Designing a minibinder against an Rrf2 family regulator

The site on this target, an Rrf2 family transcriptional regulator from Synergistota, poses a problem of mixed chemistry. Its helices offer nonpolar side chains alongside charged ones, and a neighboring strand and loop offer backbone groups for hydrogen bonding. A binder has to cover the greasy parts without leaving the polar ones buried and unpaired. All structures and binding outcomes here are computed, and none is measured.

The target sequence is: MAKVAGFSEATYIGLHAMVLIAQKNGERISIRDMAEAMCVSEAHLAKVVMRLAHTGLISTTRGPGGGAVLAKKPKEISFLDIVEAIEGPLENSNCVFGKSKCSHNECIFGDFLVKMTKEAKEWLRSKTLDGFLKKT

The starting binder, a helical protein of 92 residues, is: GEEEREERNRRTRREIAGKIEAVRNKFLNGEISFRELKRQFGRIYLELHYRIGANAFIDAEVELFDELLDPDISPERMVELIRRIIAVMRAQ

Each candidate makes one or two replacements in the incumbent, the best binder so far, and is compared with it.

If you try G42D in the binder's second helix, what would you anticipate? A predicted improvement. Glycine scarcely reaches target Ala43, whereas aspartate rests against it, and binder Pro71 gains contact with target His44. A side chain here plausibly fills empty space and steadies the helix. This candidate becomes the incumbent.

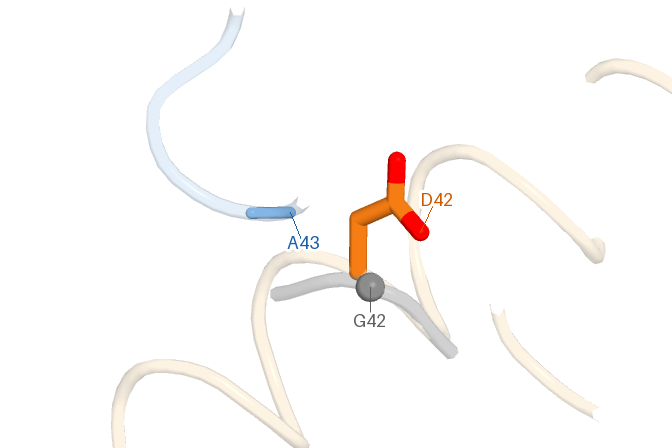
G42D beside target Ala43, with the old side chain gray, the new one orange and target residues blue. Throughout, dashed lines are the polar contacts of just the one model drawn; the text counts only contacts that most of the models share.

What happens when the binder carries Y50E in the second helix and N55Y in the following loop? Predicted binding deteriorates sharply. Tyr50 lies against target Ile31 and hydrogen-bonds to Glu42 and Gly63, while Asn55 touches target Ser59 and bonds to the backbone of Thr60. Their successors only graze the target, and binder Ala54 loses its hold on Thr60. The blame cannot be divided between the replacements, and neither is kept.

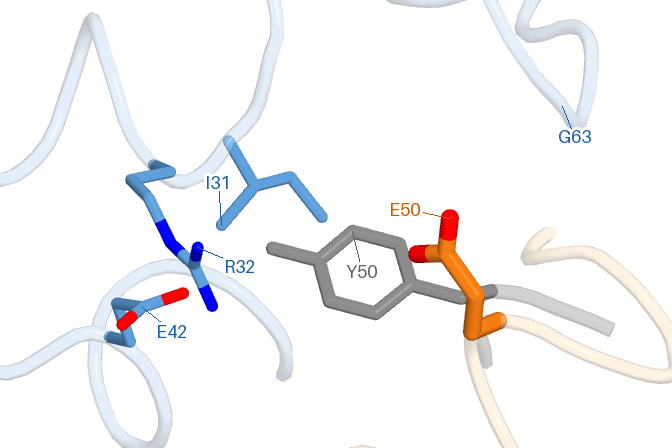
Y50E with target Ile31, Arg32, Glu42 and Gly63.

Is Y45F in the second helix, with E63W in the third, a good idea or a bad one? Neither, really: modelled binding holds steady. Phenylalanine keeps the tyrosine's packing against target Ala46, Lys47 and Met50, but lacks the hydroxyl that bonds to the Ala46 backbone. Trp63 gives up a salt bridge to target Arg51 and finds no lasting partner. Both polar links seem dispensable, though opposing effects could cancel. The incumbent stays.

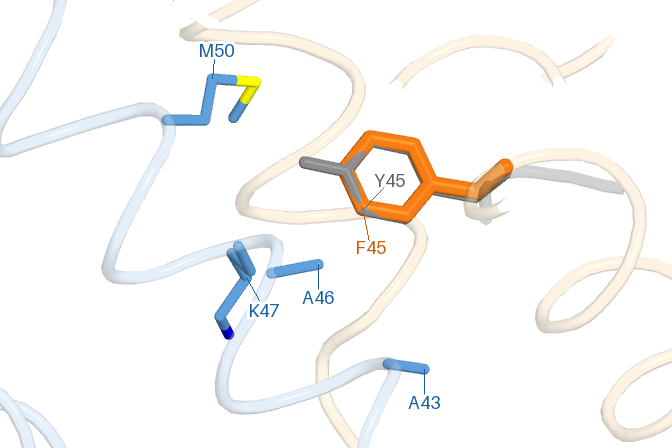
Y45F with target Ala43, Ala46, Lys47 and Met50.

True or false: F57W, in the binder's loop, changes binding very little? False; predicted binding falls steeply. Phe57 sits against target Met50, but with tryptophan the complex has no reliable placement, so its contacts cannot be read. The larger ring may simply not fit. Phe57 stays.

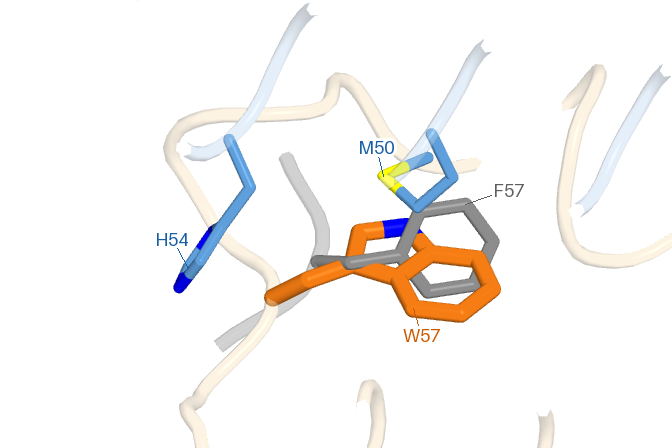
F57W with target Met50 and His54.

Consider H49F, in the second helix. Does it raise, lower or preserve binding? It is predicted to raise it. Histidine touches only target Ala46, while phenylalanine reaches Ile31, Ala46, Val49 and Met50. That patch is nonpolar, which probably favors a ring with no nitrogens to satisfy. Binder Asn55 also gains a hydrogen bond to the backbone of target Ile58. This candidate is the new incumbent.

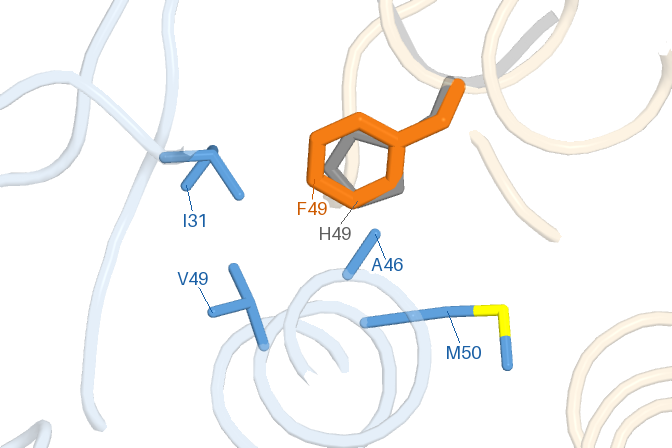
H49F with target Ile31, Ala46, Val49 and Met50.

What would you expect from A56S, in the loop? Essentially no change in computed binding. Neither alanine nor serine keeps in contact with the target, so the added hydroxyl has no evident partner there. Ala56 remains.

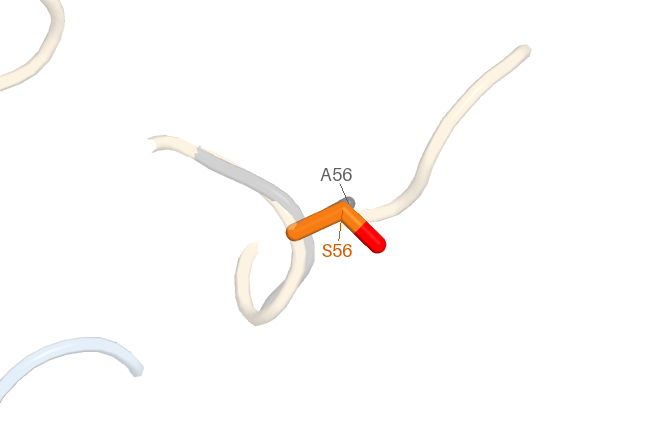
A56S, with no target residue near enough to draw.

How does binding respond to R84E, in the fourth helix? It probably stays level, according to the prediction. The charge reverses, but neither side chain engages the target. Elsewhere, binder Arg5 comes near target Arg62 and binder Ala54 slips off target Val49, with no apparent net effect. The replacement is not kept.

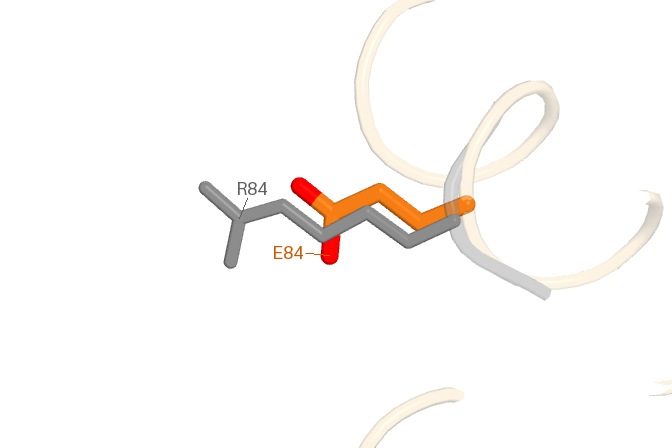
R84E, with no target residue near enough to draw.

And F49Y: good idea or bad? Bad, by the prediction; binding drops. Tyrosine still meets target Ile31 and Ala46 but loses Val49 and Met50. Binder Tyr50 also leaves target Ile31, and binder Asn55 loses its bond to target Ile58 while gaining one to Thr60. As with histidine, a polar group seems poorly suited to this patch. Phe49 stays.

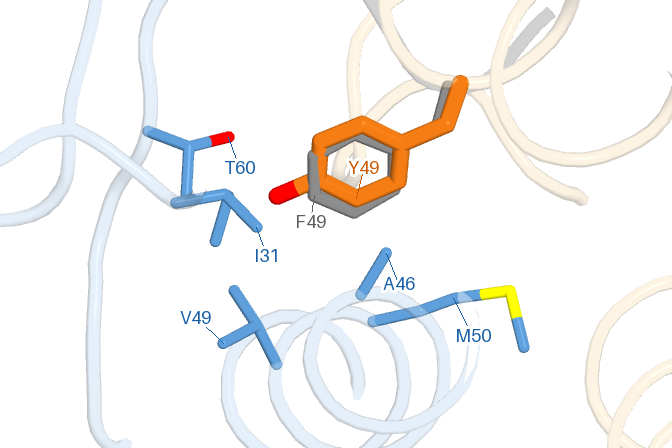
F49Y with target Ile31, Ala46, Val49, Met50 and Thr60.

Is it true that N9D in the first helix, with D66S in the third, makes little difference? No; predicted binding improves. Asn9 has no steady partner, whereas Asp9 forms a salt bridge with target Arg62. Ser66 gives up the aspartate's salt bridges to target Lys47 and Arg51 but hydrogen-bonds to Arg51, and binder Asp42 now pairs with Lys47. Binder Phe49 loses touch with target Met50. The charges may be better distributed, though neither replacement can be credited alone. Both enter the incumbent.

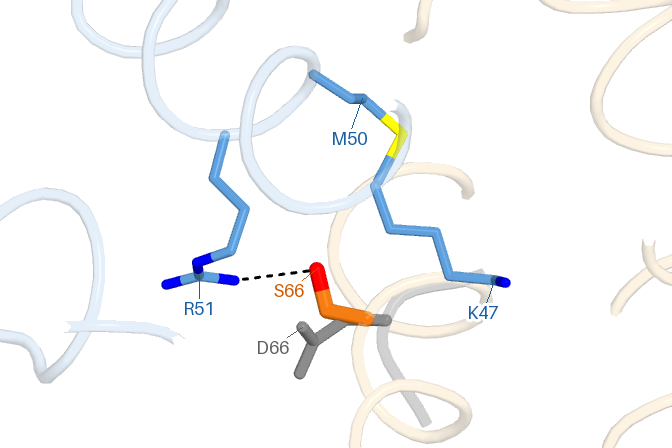
D66S with target Lys47, Met50 and Arg51.

Take V62L, in the third helix. Is binding raised, lowered or preserved? Lowered, in the model. Valine nestles against target Met50 and His54, and leucine adds Arg51. However, binder Phe65 leaves Met50, and the links from binder Asp42 to target Lys47 and binder Asn55 to target Ile58 disappear. The extra bulk may push the partners out of register. Val62 stays.

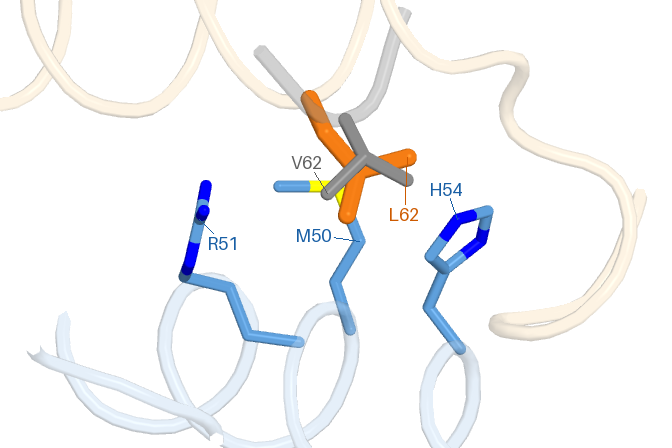
V62L with target Met50, Arg51 and His54.

If you try D42G with L46A, both in the second helix, what would you anticipate? A large predicted decline. Gly42 loses the salt bridge to target Lys47 and hardly meets Ala43, while Ala46 in the binder loses the leucine's packing on target Glu42 and Ala43. Trimming both probably leaves this stretch unsupported. Glycine has already fared worse at position 42, but the leucine's share is unknown. The incumbent stands.

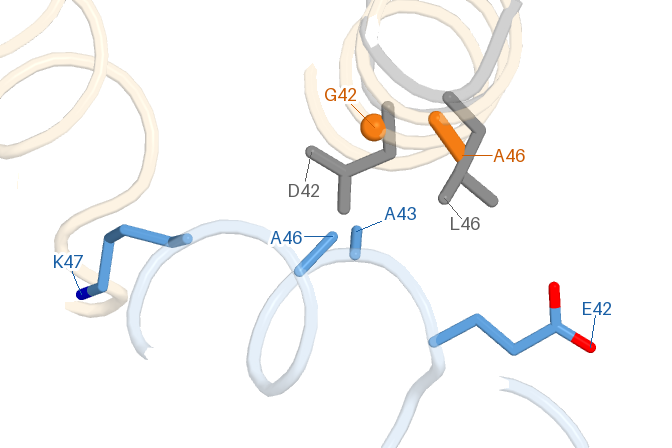
D42G and L46A with target Glu42, Ala43, Ala46 and Lys47.

What happens when the loop carries A54I? Modelled binding deteriorates badly. Alanine touches target Thr60 and hydrogen-bonds to it through the backbone. Isoleucine touches Val49, Met50 and Ala53 as well, but that bond is lost, and binder Phe49, Tyr50 and Asn55 each lose a contact. The branched side chain seems to wedge the loop away from its close fit. Ala54 stays.

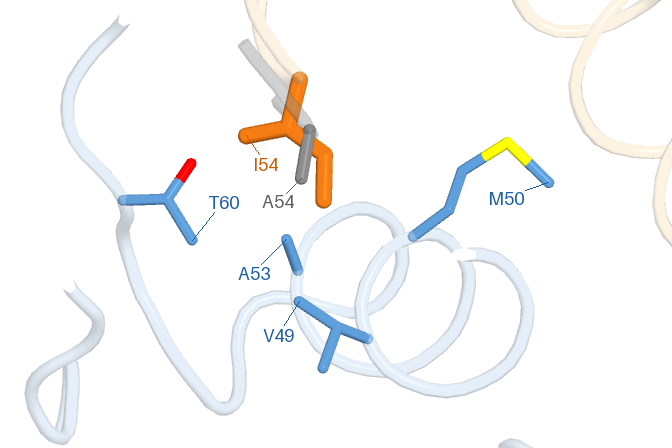
A54I with target Val49, Met50, Ala53 and Thr60.

Is Y45W a good move or a bad one? Neither; predicted binding holds steady. Tryptophan keeps the packing on target Ala46, Lys47 and Met50, adds Ala43, and hydrogen-bonds to the backbone of Ala43 instead of Ala46. Binder Asp59 stops packing against target His54. Position 45 appears to accept various aromatic rings, and Tyr45 is retained.

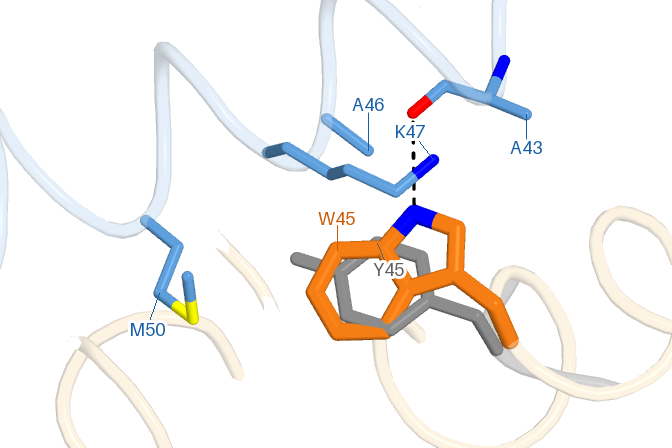
Y45W with target Ala43, Ala46, Lys47 and Met50.

True or false: R5P, in the first helix, changes binding very little? True, as computed. Arg5 leans on target Arg62, like charge against like, and proline makes no lasting contact. Lost packing may offset the relief from repulsion, and proline may do little harm so near the helix's start. The incumbent is unchanged.

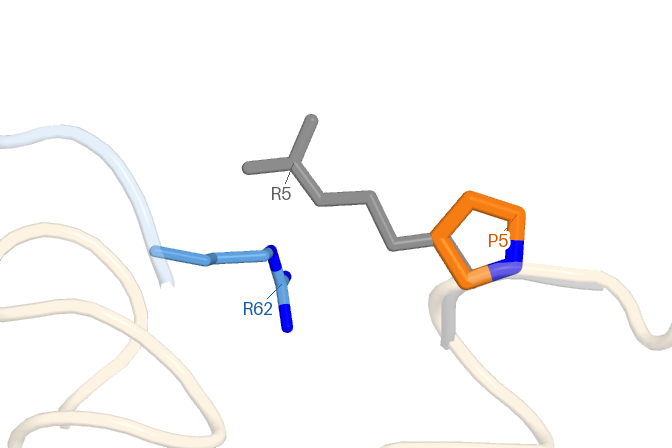
R5P with target Arg62.

Consider R5Q. Does it raise, lower or preserve binding? It is expected to preserve it. Glutamine keeps the contact with target Arg62 and removes the like charge, yet gains nothing clear. Taken with the proline result, this suggests that position 5 matters little. Arg5 remains.

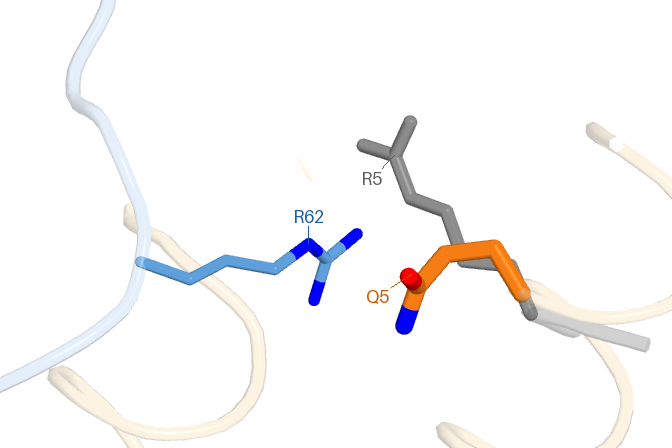
R5Q with target Arg62.

What would you expect from A54N? A predicted decline. Asparagine only brushes target Thr60 and loses alanine's backbone bond, while binder Asn55 lets go of target Ile58, Ser59 and Thr60. Since both a polar and a nonpolar enlargement fare worse, size is the likely difficulty. Ala54 is kept.

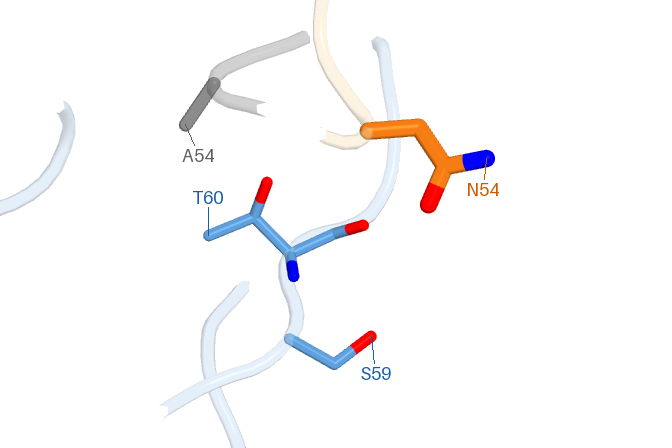
A54N with target Ser59 and Thr60, the old binder laid onto the new pose.

How does binding respond to V62Y? It deteriorates greatly in the prediction. Like leucine, tyrosine adds target Arg51 to valine's contacts with Met50 and His54. Meanwhile binder Asp42 and Leu68 lose target Lys47, and binder Leu46 loses target Ala43. A still larger side chain plausibly disturbs the fit further. Val62 stays.

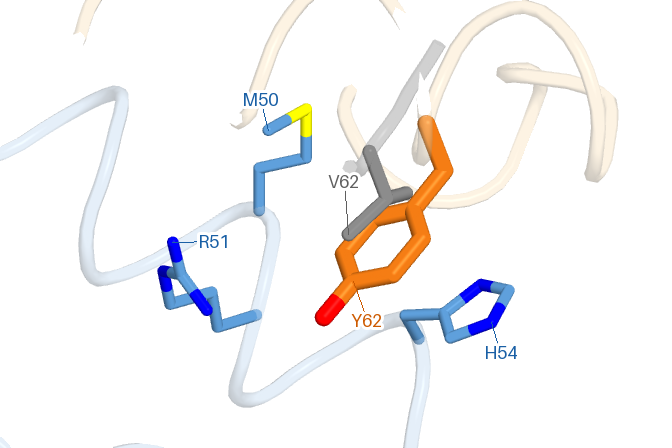
V62Y with target Met50, Arg51 and His54.

Is F57I in the loop, with F65W in the third helix, a good idea or a bad one? Bad, in the model; binding drops. Both positions touch target Met50 before and after, so the contacts do not explain the decline, and either replacement could be responsible. Neither is kept.

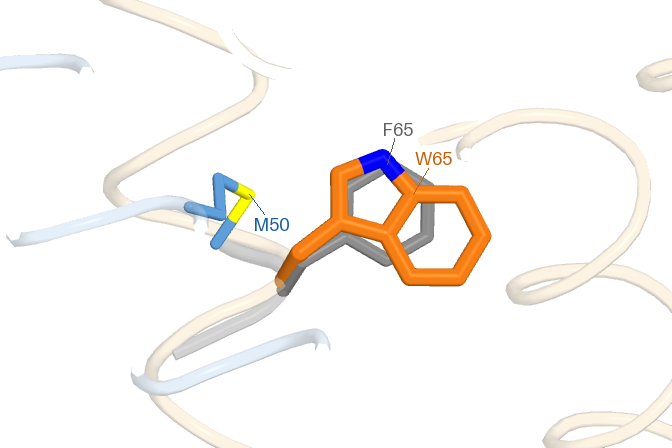
F65W with target Met50.

The best design overall carries N9D, G42D, H49F and D66S. It is predicted to bind far better than the start, with a confidently modelled interface.

Its sequence is: GEEEREERDRRTRREIAGKIEAVRNKFLNGEISFRELKRQFDRIYLELFYRIGANAFIDAEVELFSELLDPDISPERMVELIRRIIAVMRAQ

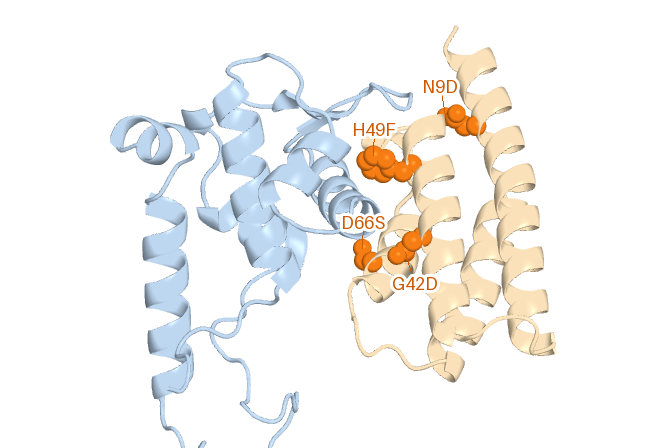
The final complex, with the target pale blue, the binder pale orange and side chains that differ from the start as orange spheres.

What does this target want from a binder? The predictions favor a close nonpolar fit: phenylalanine at binder position 49 against target Ile31, Ala46 and Val49, an aromatic ring at 45, and compact Val62 with Phe57 and Phe65 around target Met50. They favor a small Ala54, which appears to let the loop hydrogen-bond to the target's strand. Binder Tyr50, Asn55 and Leu46 look worth keeping, although each is tested only in a paired change.

Around this core, the predictions favor binder Asp42 near target Lys47 and, as a pair, binder Asp9 facing target Arg62 and binder Ser66 meeting target Arg51. Binder positions 5, 56 and 84 tolerate the replacements tried. The things to avoid are polar rings at 49, tryptophan at 57, and extra bulk at 54 or 62, where touching more of the target can cost contacts elsewhere.